# Minibinder design against a DUF7007 domain-containing protein from Oscillospiraceae

Target sequence: MNWNMILPPETSPWGSVQYCEKVASGIFSVSTASHGGIMVYSELSPLFLPTAWNCGFSFSGWRCFEEDCDAPIVIRELLDRGVLCAPHGMSRAEYEHTIDQSIQHHHPKYWNARVRHEVRVHAAIKRAEEKFR

Starting binder: DRFAAFEVEEVELRREGDDVIIVVRFKGSPDVYALRFDKEDGRYVLIPKLPDGKKFDFLPEELVFDSANPSSSNIRLAVRQLQQYLILNQ

The two are predicted to dock like this:
């Protein structure tokens, strides 16, 4: 499937869309009069850890992550996959600290699951590098 | 659990010519996947190439890849992109 062909959502679970920004192919930041969040095209679920996906809710072919509490999960998943960079004028470390602080506070189960997965991959790479030298 | 099907078990690095090949094996599978950096496309590709290999559109432009001396970050990203490719093409 060509993910660049996925159009922005026309509706949102938070009301009429006032502003929509593409975050990545099939992933959009949506603002409404009183709320907003990130909407992820439902077929992109394989790109997310199950514990991350479970923090959102489904709406009309999208998985939706409320701003403030849930949207940082999407950002963390995209940072891990090399899809996002830090905003202009902010270091990656500063951006990650802000995002991770929110996730650890609001979604400790997701955070712990992510840590377990990342440790496994990191260890395999370290072993490979040591052998390669 | 689709993540368990593509959980990394082993990574190996091989020197082939001027390039480092990243070899990946997933838990519970005998299959071995080899990745070479394609300098024309600026991404890792499978060896042998699939007949109609698919691009992952999400690669950030500022990532620096060195096929002769890949960093830990490059290797991790290549492994993640392989996982994503396999998941999406089942």
């Amino acid at each position: 499937m060509n993910w660049n062909m996925i159009l922005p959502p026309e509706t949102s679970p938070w009301g009429s869309v006032q502003y929509c920004e593409k975050v990545a192919s099939g992933i959009f930041s949506v603002s409404t009069a009183s709320h907003g969040g990130i909407m992820v095209y439902s077929e992109l679920s394989p790109l997310f850890l199950p514990t991350a996906w479970n923090c959102g809710f489904s709406f009309s072919g999208w998985r939706c992550f409320e701003e403030d509490c849930d949207a940082p999960i999407v950002i963390r998943e995209l940072l891990d996959r090399g899809v996002l960079c830090a905003p202009h004028g902010m270091s990656r470390a500063e951006y990650e600290h802000t995002i991770d602080q929110s996730i650890q506070h609001h979604h400790p189960k997701y955070w712990n699951a992510r840590v377990r997965h990342e440790v496994r991959v990191h260890a395999a790479i370290k072993r490979a590098e040591e052998k390669f030298r | 659990d689709r993540f368990a099907a593509f959980e990394v078990e082993e990574v190996e690095l091989r020197r082939e010519g001027d390039d480092v090949i990243i070899v990946v094996r997933f838990k519970g599978s005998p299959d071995v996947y080899a990745l070479r950096f394609d300098k024309e496309d600026g991404r890792y590709v499978l060896i042998p190439k699939l007949p109609d290999g698919k691009k992952f559109d999400f690669l950030p432009e500022e990532l620096v890849f060195d096929s002769a001396n890949p960093s830990s970050s490059n290797i991790r990203l290549a492994v993640r992109q392989l996982q994503q490719y396999l998941i999406l093409n089942q």

Every structure and binding outcome here was computed rather than measured.

## The binder's loops and first strand

The first candidate carried F3A, V20I and I87V. Binder Phe3 had rested against target Leu49 and His117, Val20 against Phe132, and Ile87 against Pro46. In this variant, the predicted interaction was preserved, and the starting design was retained. Ala3 only grazed target Pro50, while Ile20 and Val87 kept their predecessors' partners, suggesting that the Phe3 ring was dispensable.

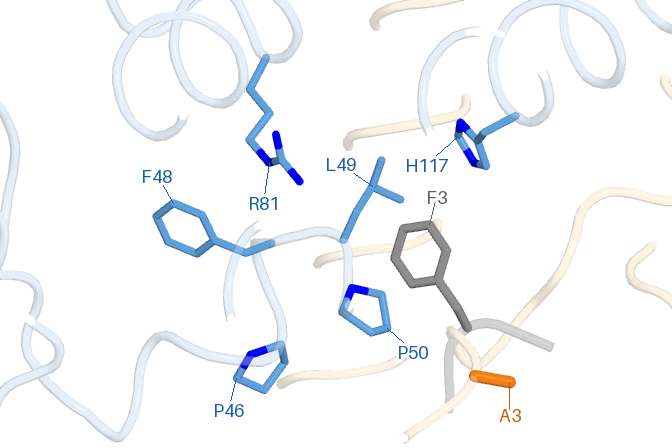
F3A near target Leu49, Pro50 and His117, with the old side chain gray, the new one orange and target residues blue. Only one of the repeated predictions is pictured each time, with dashes for its possible hydrogen bonds; the discussion ignores those that don't recur across predictions.

Next came E9Y, L13V, D57Q and R80K. Binder Glu9 had hydrogen-bonded through its backbone to target Arg127, Leu13 had covered Ala128, Glu129 and Phe132, Asp57 had brushed Asn4, and Arg80 had paired with Glu118 near the like-charged Arg81. With these mutations, the complex was predicted to be far less stable. No reliable pose emerged, leaving the cause open.

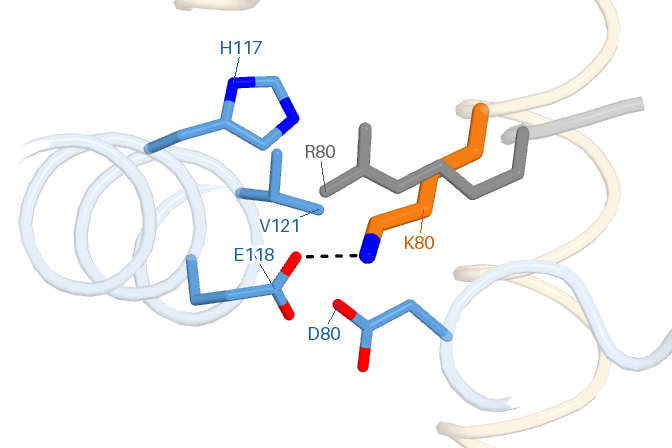
R80K beside target Asp80, His117 and Glu118.

E7P, E12L and F58Y followed. Binder Glu7 had formed a salt bridge with target Arg120, Glu12 had grazed Ala128, and Phe58 had leaned on Ser25 and Val83. With these included, the binder was expected to underperform the best design so far. Its placement was uncertain, but proline could not have kept the salt bridge.

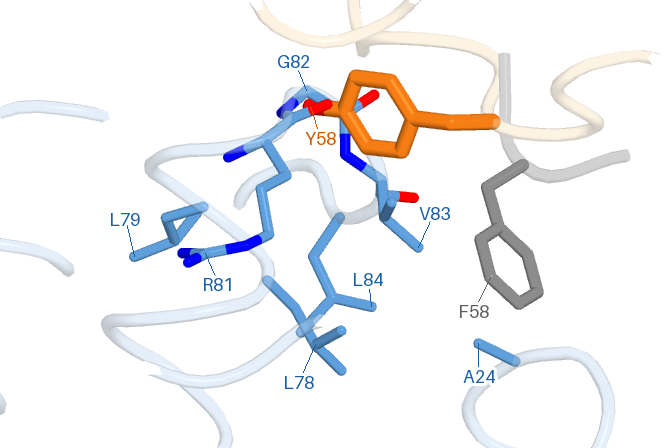
F58Y, overlaid on the earlier pose, near target Gly82 and Val83.

E7R, R15V and P60A altered the same salt bridge, along with binder Arg15, which lay on target Phe132, and Pro60, which met Gly82 and Val83. This variant's predicted affinity was far lower than that of the best design so far. The model could not position it dependably. Losing the acid at position 7 may again have mattered, this time with added repulsion from target Arg120.

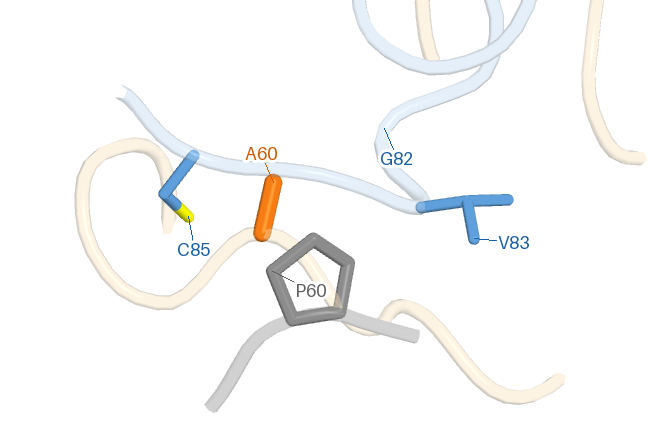
P60A beside target Gly82, Val83 and Cys85.

## Packing along the target's C-terminal helix

Another candidate combined F3Y, R15Y, F58I and S71Q. Binder Phe3 had touched target Leu49 and His117, Arg15 Phe132, and Phe58 Ser25 and Val83, while Ser71 had skimmed Glu129. Were these adopted, the target was predicted to be held far more weakly. Without a trustworthy structure, no single mutation could be blamed.

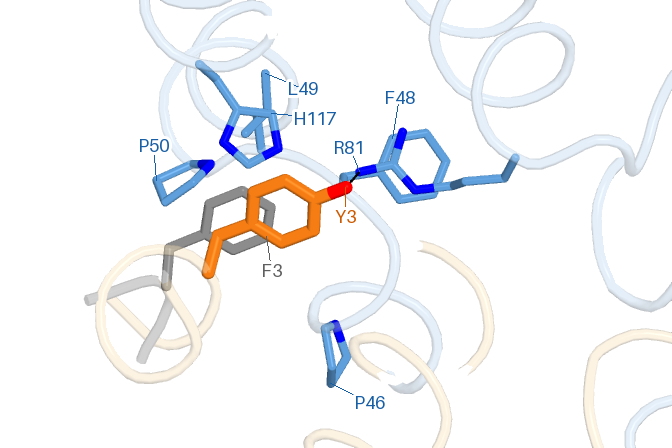
F3Y near target Leu49, Pro50 and His117.

V11A, F58H and I75Q replaced binder Val11, which sat on target Ala124 and Ala128, Phe58, beside Ser25 and Val83, and Ile75, against Ile125 and Glu129. In this variant, the computed interaction was greatly weakened. No convincing arrangement was found, perhaps because smaller or more polar side chains covered these largely greasy surfaces poorly.

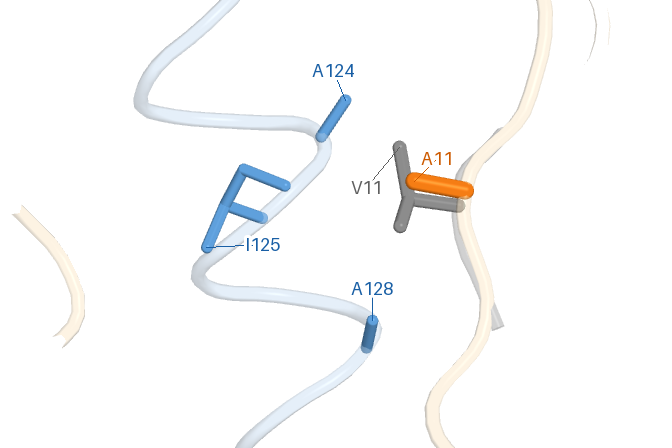
V11A facing target Ala124, Ile125 and Ala128.

Then came D1T, L13Y, S72K and L88I. Binder Asp1 had brushed target Pro50, Leu13 had covered Ala128, Glu129 and Phe132, Ser72 had hydrogen-bonded to Glu129, and Leu88 had met Trp3 and Leu47. With these mutations, the modelled complex was much less stable. Its geometry was unresolved, though lysine may have been too long to replace serine's close hydrogen bond.

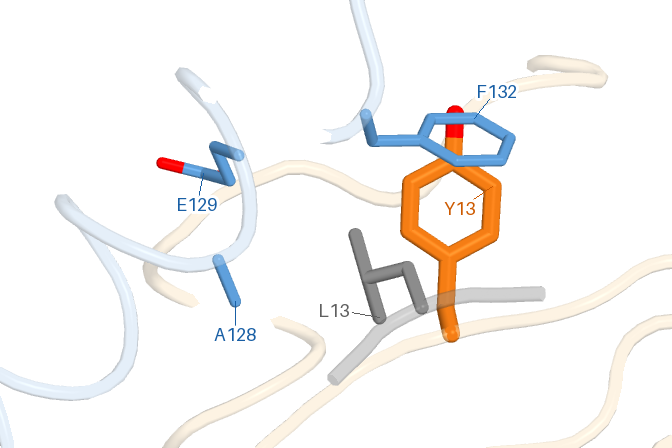
L13Y, overlaid on the earlier pose, near target Ala128, Glu129 and Phe132.

E10L, V11L and I75M changed binder Glu10, salt-bridged to target Arg127 and Lys131, Val11, on Ala124 and Ala128, and Ile75, on Ile125 and Glu129. Carrying them, the binder was predicted to fall far behind the best design so far. No dependable pose resulted. Leucine could not pair with those positive charges, and position 11 may have needed valine's particular size.

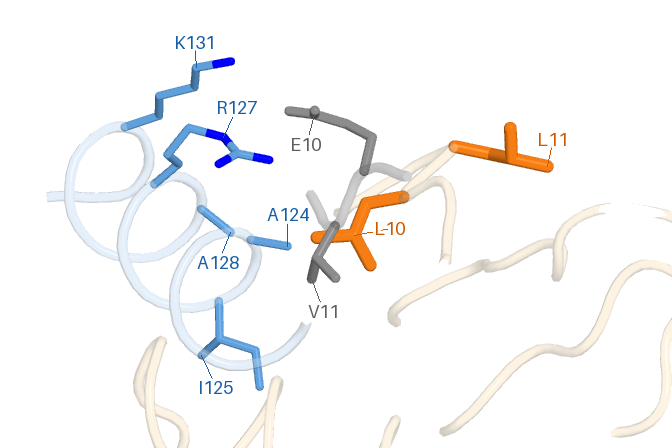
E10L and V11L, overlaid on the earlier pose, near target Ala124, Arg127, Ala128 and Lys131.

## The two ends of the binder

F3A returned alongside A4G and L88F. Binder Phe3 had rested on target Leu49 and His117, Ala4 had lacked a steady partner, and Leu88 had met Trp3 and Leu47. Predicted affinity was far higher than that of the best design so far, and all three mutations were carried forward.

The pose shifted. Binder Ala3 settled against target Pro50 and Trp53, the backbones of Arg2 and Ala3 hydrogen-bonded to Ser45, and Gly4 bonded backbone to backbone with Phe48. Binder Phe88 kept leucine's partners, while Val11 left target Ala124 and Glu10 lost Lys131. Small residues probably let the loop lie closer, although F3A had brought no predicted gain in its earlier combination and no mutation was isolated.

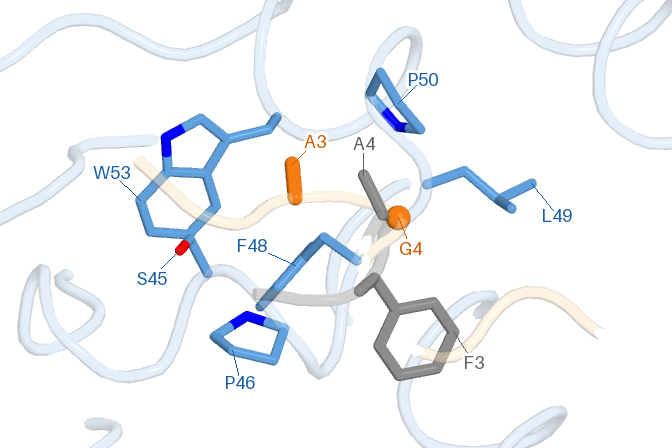
F3A and A4G near target Ser45, Phe48, Pro50 and Trp53, with the old binder overlaid on the new pose.

On this background came R2L, L13F and I87W. Binder Arg2 had contacted target Ser45 and Pro46, Leu13 Ala128 and Phe132, and Ile87 Pro46 and Leu47. With these adopted, the predicted hold on the target was far weaker. The binder could not be placed reliably, possibly because the larger rings crowded sites suited to aliphatic side chains.

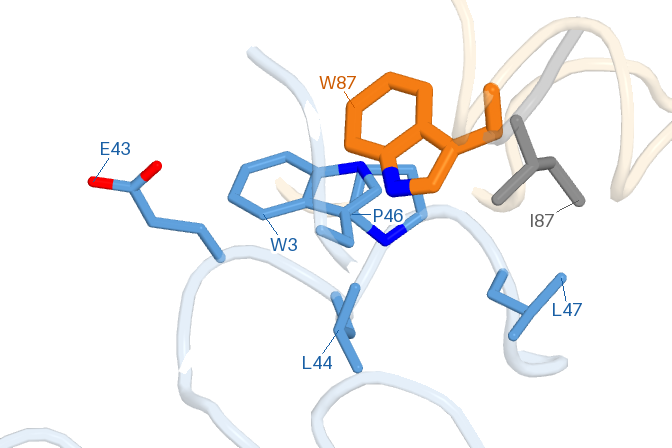
I87W near target Trp3, Pro46 and Leu47.

R2E, A3E, E9R and Q83S were tried together. Binder Arg2 and Ala3 had bonded to target Ser45 and lain against Pro46, Pro50 and Trp53, while Glu9 and Gln83 had only grazed Ala124 and Arg81, respectively. In this variant, the predicted interaction was sharply weakened. The pose moved, the new residues made glancing contacts at most, and binder Gly4 lost its bond to target Phe48. The glutamates probably resisted burial against this nonpolar patch.

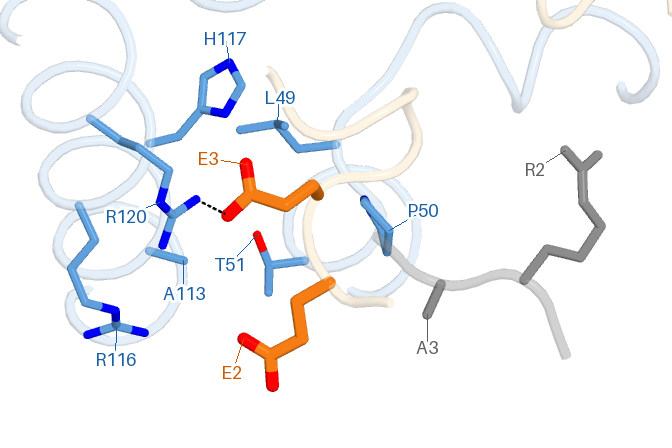
R2E and A3E near target Leu49, Pro50 and Thr51, with the old binder overlaid on the new pose.

Next were G4N, R14Q, R15K and S72K. Binder Gly4 had bonded to target Phe48, Arg14 had brushed Phe132, Arg15 had lain on it, and Ser72 had hydrogen-bonded to Glu129. Given these mutations, the complex was expected to be far less stable. No credible pose appeared. A side chain at position 4 may have obstructed the close backbone approach, though S72K could also have contributed.

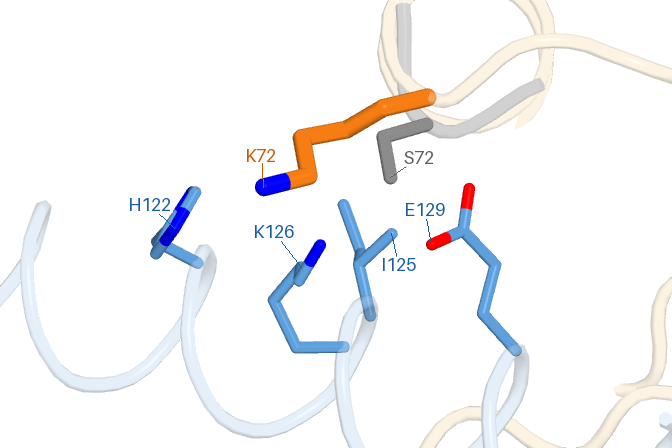
S72K, overlaid on the earlier pose, near target Ile125, Lys126 and Glu129.

## The binder's helix and the flanking loops

R2H, I75K, R76D and R80K followed. Binder Arg2 had contacted target Ser45 and Pro46, Ile75 and Arg76 had flanked Ile125, Arg76 had paired with Glu118, and Arg80 had rested on Arg81 and Gly82. With these included, the binder was predicted to trail the best design so far by a wide margin. It docked differently: binder His2 met target Pro50, Asp76 bonded to His122, and Lys75 and Lys80 formed salt bridges with Glu129 and Glu118. The new charge pairs apparently did not compensate for the displaced pose.

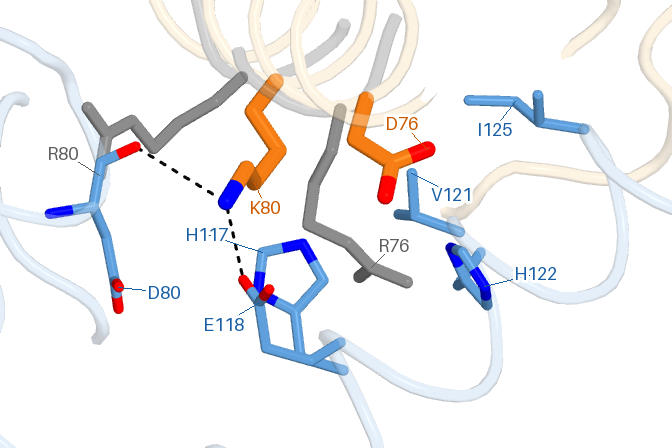
R76D and R80K near target Glu118, His122 and Ile125, with the old binder overlaid on the new pose.

Another candidate carried G28K, E62P, N69R and I87V. Binder Gly28 and Glu62 had lacked steady partners, Asn69 had skimmed target Phe132, and Ile87 had sat on Pro46 and Leu47. Its computed affinity was higher than that of the best design so far, and all four mutations were kept.

Binder Arg69 hydrogen-bonded to the backbone of target Glu129 and Phe132, and Val87 retained its packing while adding a backbone bond to Trp3. Binder Lys28 only grazed target Pro50, and Pro62 stayed clear. Binder Pro70 gained contact with target Phe132, though Ala3 lost its Ser45 bond. Arginine's reach to the end of the target helix plausibly helped, but was not tested alone.

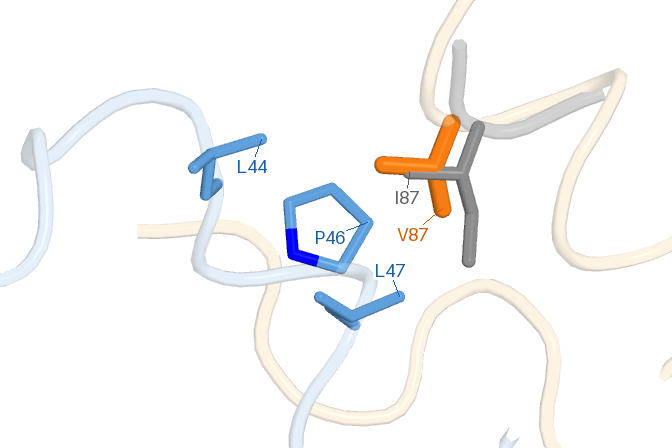
I87V beside target Leu44, Pro46 and Leu47.

A3L, L13I, R69N and R80P were then introduced. Binder Ala3 had met target Pro50 and Trp53, Leu13 Ala128 and Phe132, and Arg69 the backbone of Glu129 and Phe132. Binder Arg80 had bonded to target Asp80's backbone and rested on Arg81 and Gly82. Were these adopted, the target was expected to be held far more loosely. Binder Leu3 and Ile13 still packed, but Asn69 lost contact, Pro80 kept only target Arg81, and Arg2 and Ser72 lost hydrogen bonds. Those losses, and proline's tendency to distort helices, may explain the decline.

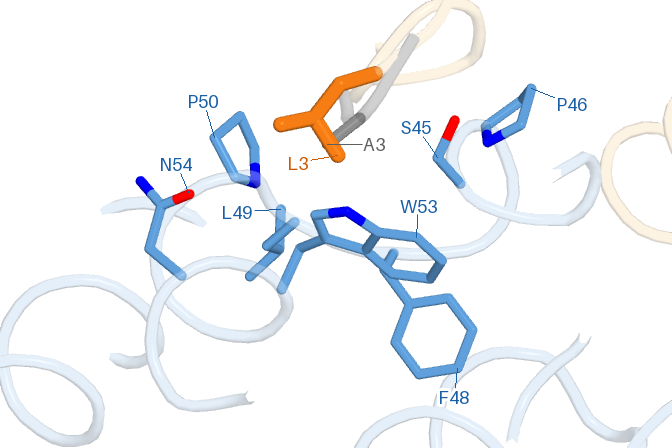
A3L near target Ser45, Pro50 and Trp53.

G4P, E7L and E10R changed binder Gly4, bonded to target Phe48, Glu7, which contacted Leu49 and His117 and paired with Arg120, and Glu10, paired with Arg127. In this variant, the modelled interaction was greatly weakened. The pose was indeterminate. Proline lacks a backbone NH, and neither leucine nor arginine could preserve the salt bridges, so any of the three could have been responsible.

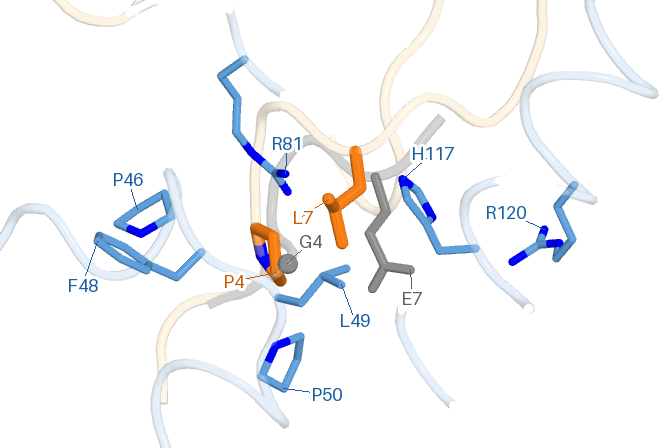
G4P and E7L near target Phe48, His117 and Arg120.

## What this target wants from a binder

The best design overall carried F3A, A4G, G28K, E62P, N69R, I87V and L88F. It was predicted to bind far better than the starting design, with a confidently modelled interface.

Final binder: DRAGAFEVEEVELRREGDDVIIVVRFKKSPDVYALRFDKEDGRYVLIPKLPDGKKFDFLPEPLVFDSARPSSSNIRLAVRQLQQYLVFNQ

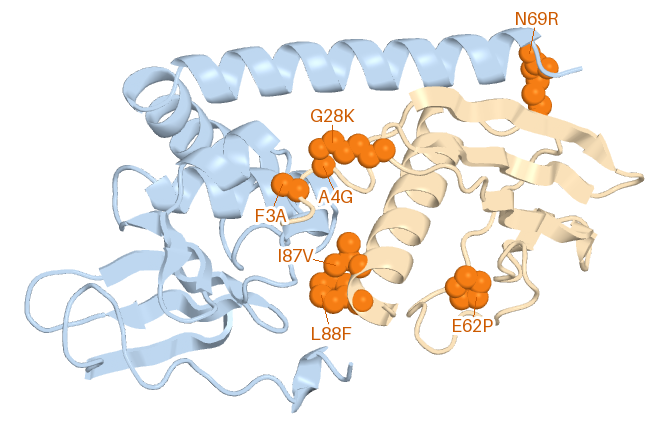
The final complex, with the target pale blue, the binder pale orange and side chains that differ from the start as orange spheres.

Mutations always came in groups, so preferences at single positions remain inferences. The predictions favored small residues at binder positions 3 and 4, letting the loop lie along target Ser45 to Trp53. They also favored nonpolar packing: binder Val11, Leu13, Val20 and Ile75 against target Ile125, Ala128 and Phe132, and Val87 and Phe88 against Trp3, Pro46 and Leu47.

Among polar contacts, they favored acids at binder positions 7, 9 and 10 facing target Arg120 and Arg127, a serine at 72 for Glu129, and an arginine at 76 for Glu118. Arginines at binder positions 69 and 80 supplied hydrogen bonds to the target's backbone.

The predictions disfavored combinations that removed or reversed those charges, replaced binder Gly4 or Ser72 with larger residues, put acids at 2 and 3, placed bulky rings at 13 or 87, or introduced proline at 80.